# Refining an antibody against an HMA domain

The antibody Fv studied here covered a face of β-strands on its target and reached over to an adjoining helix, a surface that mixes hydrophobic side chains with charges of both signs. The target was an HMA domain-containing protein from Sulfodiicoccus acidiphilus. Every structure and binding effect below is a computed estimate, not a measurement.

Target sequence: MSEFRAELTVTDVTCDRCARRVEEALKSLEGVREVKVELLPSGRALVSLSLTRELGEDLIREALRNASAGTRHNYTILHYTVVG

Starting Fv: VH: EVQLQQSGPELVQPGASVKISCKTSGYTSKIYVVHWVKQSHGKSLEWIGGIFVVDDDTSYKQSFKDKATLTVDKSSSTAYMELNSLTSEDSAVYYCATNFFKYWGQGTLVTVSA VL: DILLTQSPAILSVSPGERVSFSCRASQSVGNRLHWFQQRINGSPRLLIEYASKSASGIPSRFSGSGSGTDFTLTINSVESEDIADYYCQQSYTELRTFGSGTKLEIK

The two are predicted to dock like this:
Amino acid sequence: MSEFRAELTVTDVTCDRCARRVEEALKSLEGVREVKVELLPSGRALVSLSLTRELGEDLIREALRNASAGTRHNYTILHYTVVG
Amino acid sequence: EVQLQQSGPELVQPGASVKISCKTSGYTSKIYVVHWVKQSHGKSLEWIGGIFVVDDDTSYKQSFKDKATLTVDKSSSTAYMELNSLTSEDSAVYYCATNFFKYWGQGTLVTVSA
Amino acid sequence: DILLTQSPAILSVSPGERVSFSCRASQSVGNRLHWFQQRINGSPRLLIEYASKSASGIPSRFSGSGSGTDFTLTINSVESEDIADYYCQQSYTELRTFGSGTKLEIK
Repeated sequence: MSEFRAELTVTDVTCDRCARRVEEALKSLEGVREVKVELLPSGRALVSLSLTRELGEDLIREALRNASAGTRHNYTILHYTVVG
Repeated sequence: EVQLQQSGPELVQPGASVKISCKTSGYTSKIYVVHWVKQSHGKSLEWIGGIFVVDDDTSYKQSFKDKATLTVDKSSSTAYMELNSLTSEDSAVYYCATNFFKYWGQGTLVTVSA
Repeated sequence: DILLTQSPAILSVSPGERVSFSCRASQSVGNRLHWFQQRINGSPRLLIEYASKSASGIPSRFSGSGSGTDFTLTINSVESEDIADYYCQQSYTELRTFGSGTKLEIK
């Protein structure tokens, strides 16, 4: 079974509630097996994805945008890296 | 696969400063955060602070804000912690750890002579 | 700061026994509670993430459960290599805290 991993940093993730919104939004994407979110300084978060297939950055960006809709937040990708 | 190599033990005088290094190597994604942890003899682990490598932004436990300074040199993949105005209460083993506390350095013993 | 209280301070068991470690948080931390093992003279080693997810390479005899304020680490059949100190850690905020620790001894 192929296993892919991606790591990204996201802005404007300020608390556990934001972290949970990001987790739920990304876990809902097809091919995402597991999502981990670590809160970092100044409202940033480190996100790790376990995937069953490669996932495009644009799909992730749209999911985050939708997760922040109706909130005062704007979850945006600062860095994105496919992990080896 | 990822390895964190810390600088060696330090024996220092009260009032001095010490700078501990933590160099990363091996196959990995980018290191986004480096955490630092104190462990006094026979005691639990105490989080000191963390540094977001991309823009050097830091977060500290309140009790360490005037004690510790975290920096990173991206070109050498090395994080640093400087401890100032050392007292015997600062004698401990200090660890660095990376993303999600997945990888830890071997620890650096700092002994402040009485 | 979020206080994590671990009990008991020392567990003494025979090989093959089932053992459980308790961690209680002073406020809810959701599932953002993690467990670490530290053998004598060693660095901490991540065992369980997010209350119940085993870290990569961790033996299946280790499991975690709980949410909110009460968390449990379980070893379903203790082996001699499990002699260590065990710590919980919360990541509910960027300001991490660790529990007081539980020492596992083998009779």

Numbering runs sequentially along each chain. Antibody residues are marked HC (heavy chain) or LC (light chain), and unmarked residues belong to the target. Each variant was built on the best design so far, the baseline, and compared with it.

## The strand face and its edge

Let's talk about HC Asp57→Leu in CDR-H2, paired with LC Glu94→Tyr in CDR-L3. The aspartate had hydrogen-bonded to Ser42 and formed a salt bridge with Arg44, while the glutamate lay against Leu40. The pair was predicted to help binding and joined the baseline. The leucine only grazed the aspartate's partners, but the tyrosine covered both Leu40 and Pro41. This nonpolar patch may prefer a ring to a carboxylate, though neither edit was tested alone.

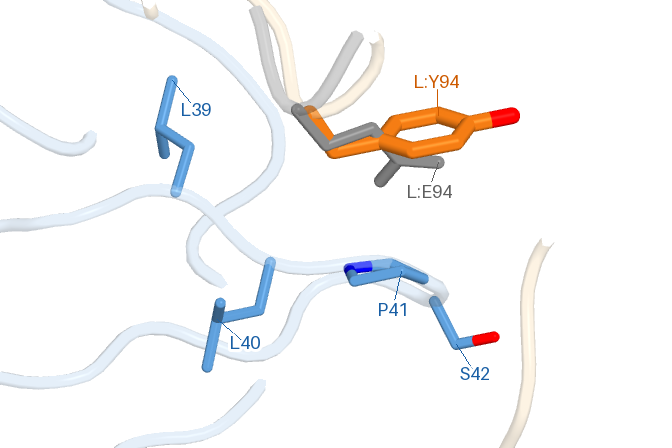
LC Glu94→Tyr near Leu40 and Pro41, with the old side chain in gray, the new one in orange and target residues in blue. Here and below, any dashes link polar atoms that lie close in one sampled model; the discussion ignores those that don't recur across predictions.

HC Asn99→Phe replaced a CDR-H3 residue that had rested on Leu46. Against the target, this variant was predicted to outperform the baseline, and it was kept. The ring met Arg5 and HC Ile31 gained contact with Glu7, while a few contacts elsewhere lapsed, including a backbone hydrogen bond from HC Phe100 to Glu38. The bulkier residue may have settled the antibody into a better position overall.

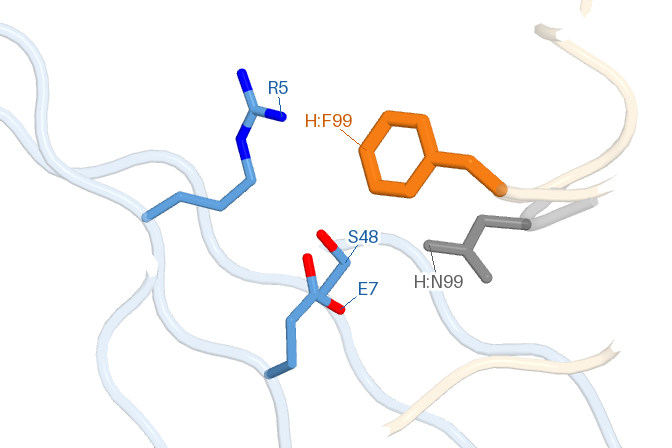
HC Asn99→Phe near Arg5, Glu7 and Ser48, with the old binder laid onto the new pose.

## The helix

LC Tyr92→Phe removed the hydroxyl from a CDR-L3 ring that sat against Asp16. For this variant, predicted affinity stayed about level, and the edit was not adopted. Phenylalanine made the same contact, suggesting that the hydroxyl added little.

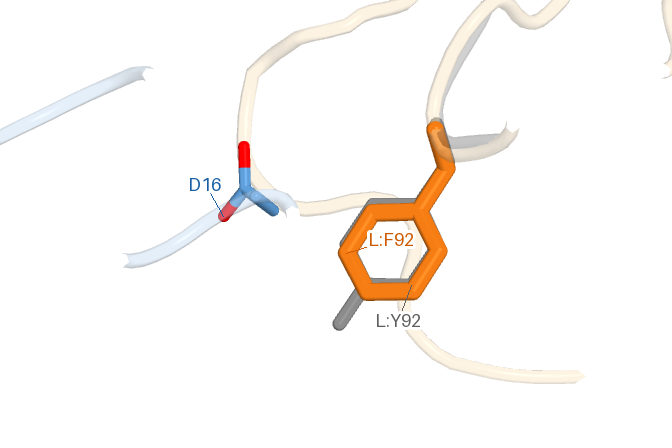
LC Tyr92→Phe beside Asp16.

LC Tyr92→Lys came with LC Arg32→Tyr in CDR-L1. The old tyrosine had touched Asp16, while the arginine had formed salt bridges with Asp16 and Glu23 and a hydrogen bond to the Val37 backbone. When both edits were introduced, the model showed looser binding. Each new residue simply leaned on Asp16. A neutral ring cannot pair with two acids as arginine does, and the lysine apparently did not compensate.

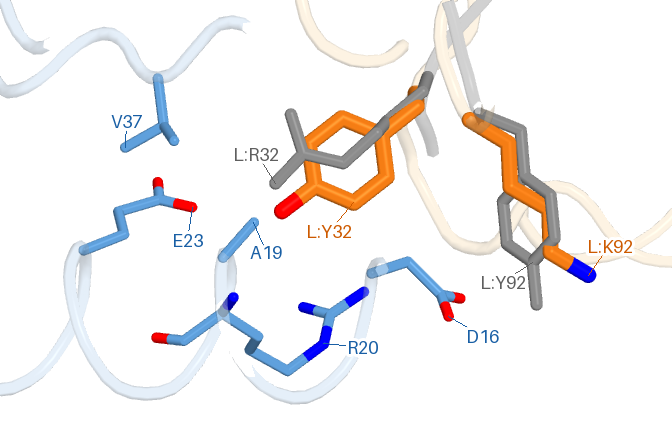
LC Arg32→Tyr and LC Tyr92→Lys near Asp16, Glu23 and Val37.

## The CDR3 loops and their neighbors

HC Phe100→Trp and LC Tyr94→Phe exchanged aromatic rings. HC Phe100 had nestled among Lys36, Val37, Glu38, Leu46 and Ser48, and LC Tyr94 against Leu39, Leu40 and Pro41. With these edits made, the antibody was expected to bind far worse. The tryptophan lost Val37, the new phenylalanine traded Leu39 for Glu38, and HC His35 lost its hydrogen bond to Glu38. Tryptophan may have been too large for the site, although the other edit could have contributed.

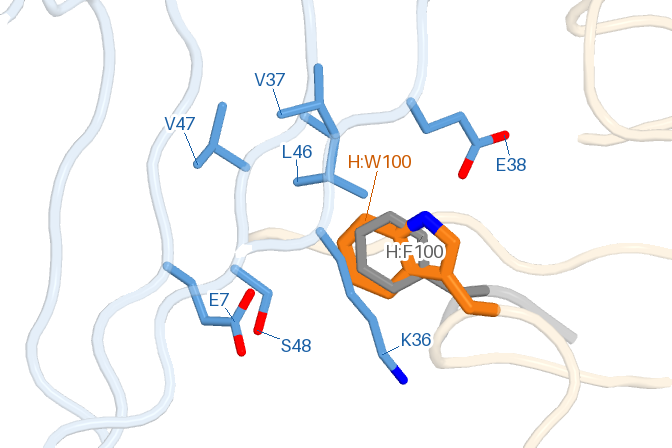
HC Phe100→Trp among Lys36, Val37, Glu38, Leu46 and Ser48.

HC Phe99→Gln put a polar residue in place of the ring that touched Arg5. With it, predicted affinity fell sharply. Glutamine lay on Leu46, as the original asparagine had, and CDR-H1 rearranged its contacts, with HC Ile31 leaving Glu7 and Leu8. Both amides thus fared worse than phenylalanine, which suggests that the ring helped position the neighboring loop.

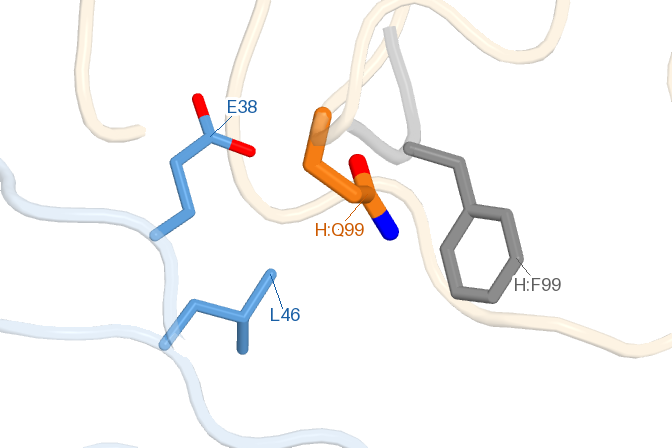
HC Phe99→Gln near Glu38 and Leu46, with the old binder laid onto the new pose.

Now consider HC Thr58→Leu together with LC Arg32→Tyr. The threonine had only brushed Pro41, whereas the arginine held Asp16, Glu23 and the Val37 backbone. The pair was predicted to hurt binding badly. Both replacements made only glancing contact, and a new hydrogen bond from LC Tyr92 to Asp16 did not rescue the variant. Two different pairs had now lost ground without the arginine, making its missing salt bridges the likeliest cause.

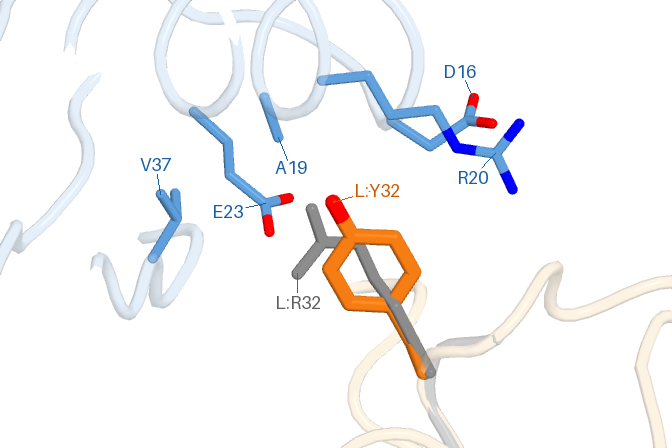
LC Arg32→Tyr near Asp16, Arg20, Glu23 and Val37.

LC Thr93→Val swapped a hydroxyl for a methyl group at a CDR-L3 position that just reached Leu39. Against the target, the variant performed far worse than the baseline in the prediction. Valine made no consistent contact, but so small a change at the interface does not explain the result.

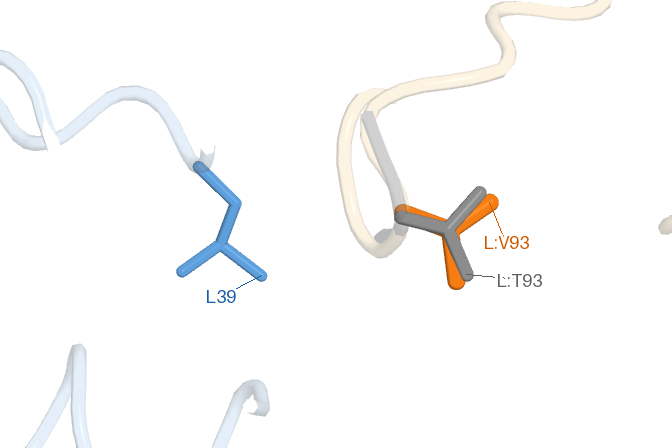
LC Thr93→Val near Leu39.

## Around Thr9, Leu40 and Pro41

HC Lys30→Gly altered a CDR-H1 residue with no lasting target contact, and HC Phe52→Leu a CDR-H2 ring lying on Thr9 and Leu40. For this variant, predicted affinity rose, and both edits entered the baseline. Glycine stayed clear of the target and leucine kept both contacts. HC Asp55 gained contact with His79, while LC Tyr50 lost a hydrogen bond to the Val37 backbone. The smaller hydrophobe may have let CDR-H2 sit closer, or glycine may have relaxed CDR-H1.

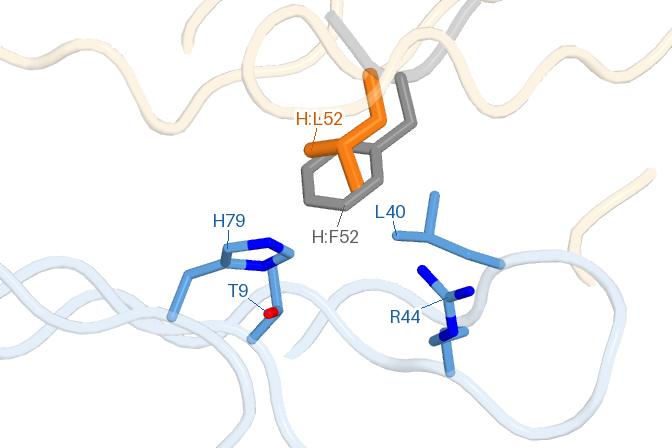
HC Phe52→Leu near Thr9, Leu40 and His79.

LC Tyr94→Arg placed a positive charge where the ring covered Leu40 and Pro41. Introducing it gave roughly steady predicted binding, so tyrosine stayed. Arginine kept both contacts and reached Leu39, its long hydrocarbon stem probably standing in for the ring.

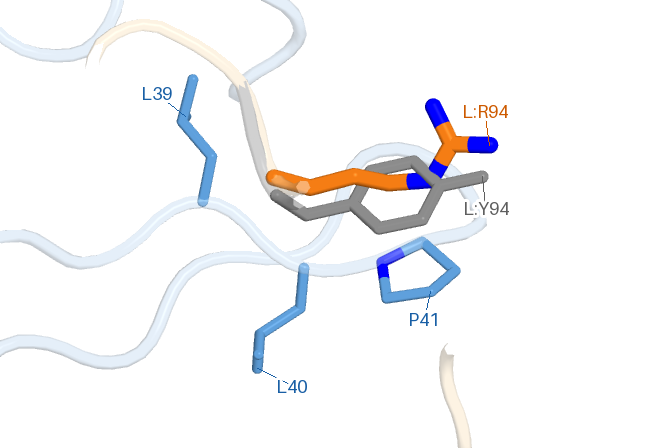
LC Tyr94→Arg against Leu39, Leu40 and Pro41.

HC Leu52→Gly and LC Tyr94→Ala trimmed two side chains, the first touching Thr9 and Leu40, the second Leu40 and Pro41. Once these edits were made, the antibody was expected to bind worse. Alanine still reached both partners, but glycine had no stable contact, and HC Asp55 came away from His79. Thinner hydrophobic coverage around Leu40 was the probable cost.

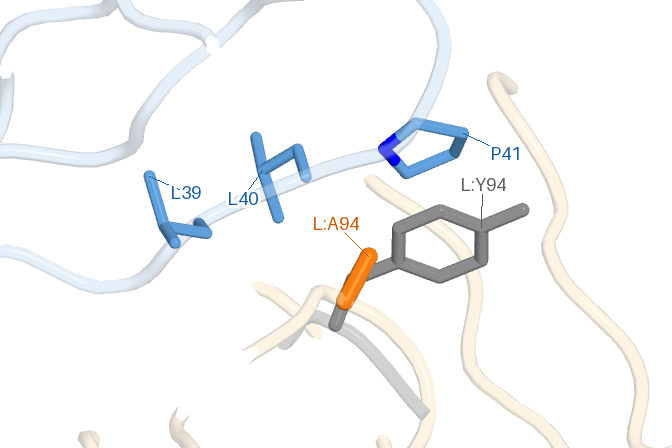
LC Tyr94→Ala near Leu39, Leu40 and Pro41.

HC Asp55→Pro changed a CDR-H2 residue that formed a salt bridge with Arg44 and rested on His79. With this edit, computed affinity dropped steeply. Proline lay on Thr9 and Leu78 instead, HC Leu52 lost Thr9, and HC His35 lost its bond to Glu38, although HC Phe99 gained contacts. Removing the charge pair and constraining the backbone may both have mattered.

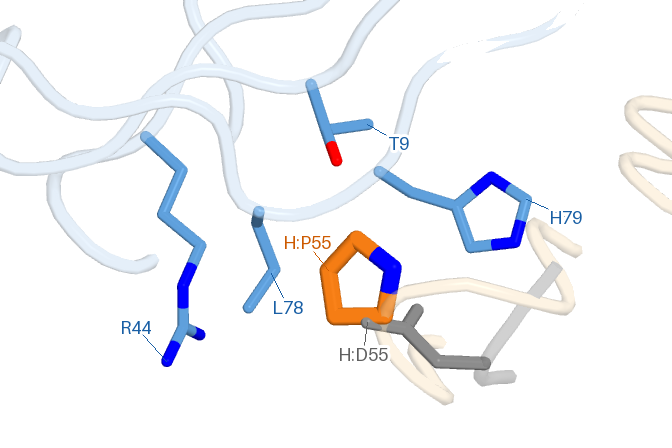
HC Asp55→Pro near Thr9, Arg44, Leu78 and His79.

## CDR-H1 and the rim

Let's turn to HC Ile31→Tyr with HC Phe100→Tyr. The isoleucine had spanned Glu7, Leu8, His79, Tyr80 and Thr81, and the phenylalanine sat between Lys36, Val37, Glu38, Leu46 and Ser48. Together the edits were predicted to weaken binding. HC Tyr100 hydrogen-bonded to Ser48 and the Lys36 backbone but lost Val37 and Leu46. HC Tyr31 gave up Tyr80 and reached Thr9 and Leu46, while CDR-H2 lost its contacts with Thr9 and His79. The new hydrogen bonds apparently did not repay the disturbed packing.

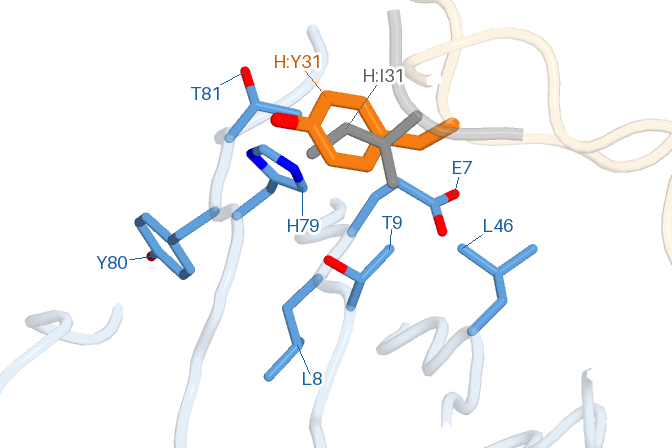
HC Ile31→Tyr near Glu7, Leu8, Thr9, His79 and Thr81.

HC Val33→Pro replaced a CDR-H1 residue that touched Leu40. Against the target, this variant was modelled as far weaker than the baseline. Proline still touched Leu40, but HC Ile31 slid from Tyr80 and Thr81 toward Leu46, and HC Leu52 left Thr9. The rigid backbone probably distorted the loop.

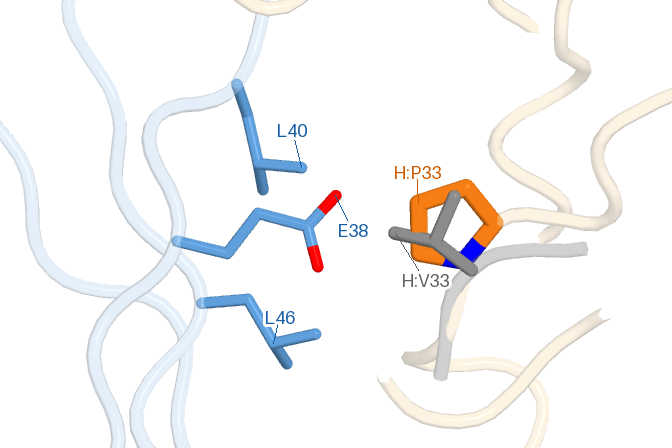
HC Val33→Pro near Glu38, Leu40 and Leu46.

HC Thr28→Gly removed a side chain that skimmed Val83, and HC Ile31→Thr shrank the one spanning Glu7, Leu8 and His79 through Thr81. For this variant, predicted affinity held about level, leaving the baseline unchanged. Glycine made no lasting contact. The new threonine stayed on Glu7 and Leu8 and hydrogen-bonded to Thr81, perhaps offsetting the lost packing.

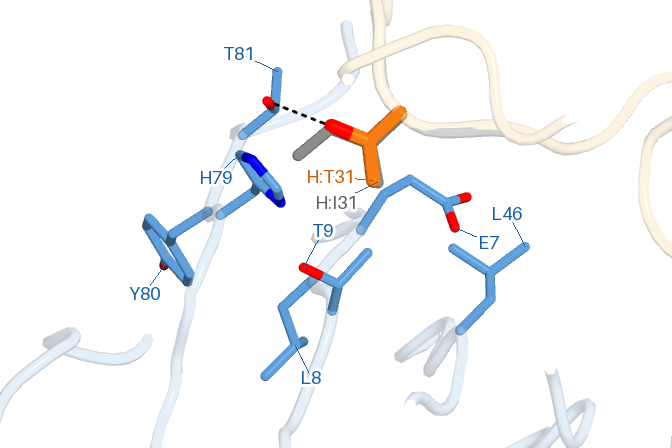
HC Ile31→Thr near Glu7, Leu8 and Thr81.

HC Ser29→Tyr enlarged a residue in only faint contact with Glu7, Thr81 and Val83. Introducing it left computed binding much the same, and it was set aside. The ring merely brushed Thr81 and Val83, and HC Tyr27 lost a hydrogen bond to Glu7. The extra bulk seemed to find nothing to fill.

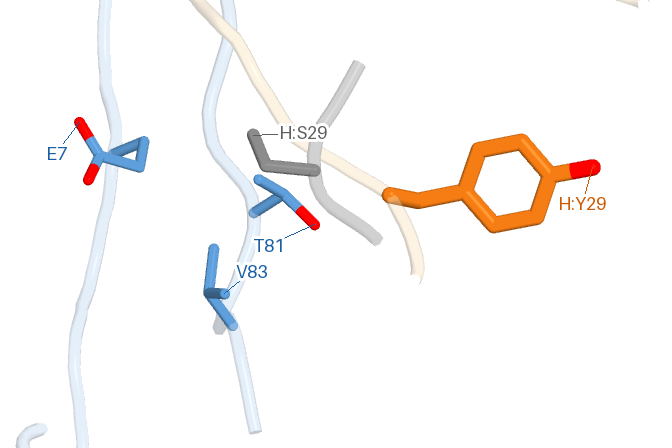
HC Ser29→Tyr near Glu7, Thr81 and Val83.

LC Lys53→Asn neutralized a CDR-L2 residue that formed a salt bridge with Glu34. With the edit made, the antibody was expected to bind about equally well, and lysine remained. Asparagine had no regular target contact, so the bridge was probably worth little, as is common for charge pairs exposed to water.

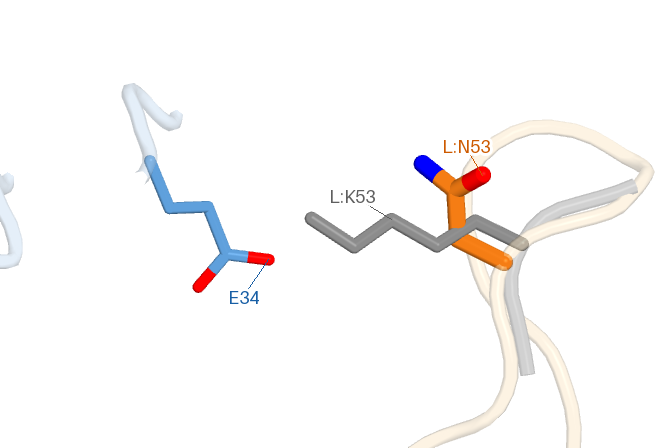
LC Lys53→Asn near Glu34.

LC Tyr92→Lys and LC Tyr94→Leu replaced the rings resting on Asp16 and on Leu40 and Pro41, respectively. With both, predicted affinity stayed about where it was, and neither was retained. The new side chains kept those contacts, so neither site appeared to need a ring. This tolerance of lysine also pointed to LC Arg32→Tyr as the costly edit in their earlier pairing.

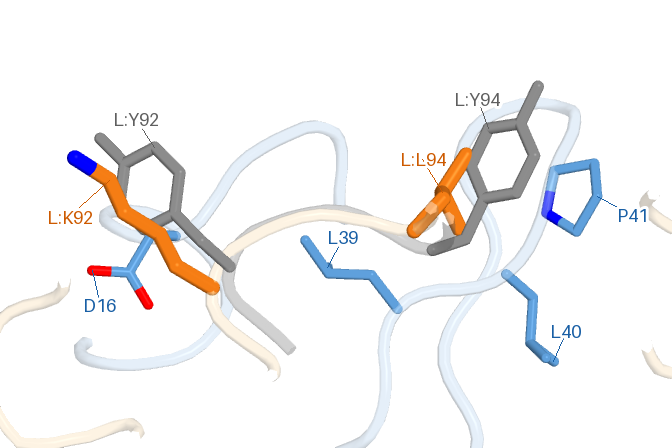
LC Tyr94→Leu and LC Tyr92→Lys near Asp16, Leu40 and Pro41.

## What this target wants

The best design carried HC Lys30→Gly, HC Phe52→Leu, HC Asp57→Leu, HC Asn99→Phe and LC Glu94→Tyr. It was predicted to bind far better than the starting antibody, with a confidently modelled interface.

Final Fv: VH: EVQLQQSGPELVQPGASVKISCKTSGYTSGIYVVHWVKQSHGKSLEWIGGILVVDDLTSYKQSFKDKATLTVDKSSSTAYMELNSLTSEDSAVYYCATFFFKYWGQGTLVTVSA VL: DILLTQSPAILSVSPGERVSFSCRASQSVGNRLHWFQQRINGSPRLLIEYASKSASGIPSRFSGSGSGTDFTLTINSVESEDIADYYCQQSYTYLRTFGSGTKLEIK

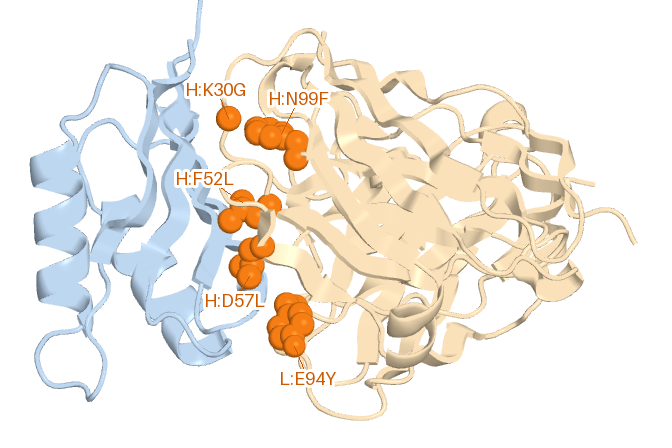
The final complex, with the target in pale blue, the antibody in pale orange and side chains that differ from the start as orange spheres.

The predictions favored hydrophobic coverage of the strands, with HC Phe100 over Val37 and Leu46, and HC Val33, HC Leu52, HC Leu57 and LC Tyr94 around Leu40 and Pro41. They preferred phenylalanine to an amide at HC 99, perhaps indirectly, since the final model showed no firm target contact there.

Around this core, they favored keeping opposite charges paired: LC Arg32 with Asp16 and Glu23, and HC Asp55 with Arg44. Glu38 was held by LC Arg96 and HC His35, neither of which was edited. HC 29, LC 53, LC 92 and LC 94 allowed some variety, as did HC 31 with the small, polar threonine.

The predictions argued against proline at HC 33 or HC 55 and against valine at LC 93. On the evidence of paired edits only, they also discouraged tyrosine at LC 32, larger rings at HC 100, and stripping away the side chains that covered Leu40.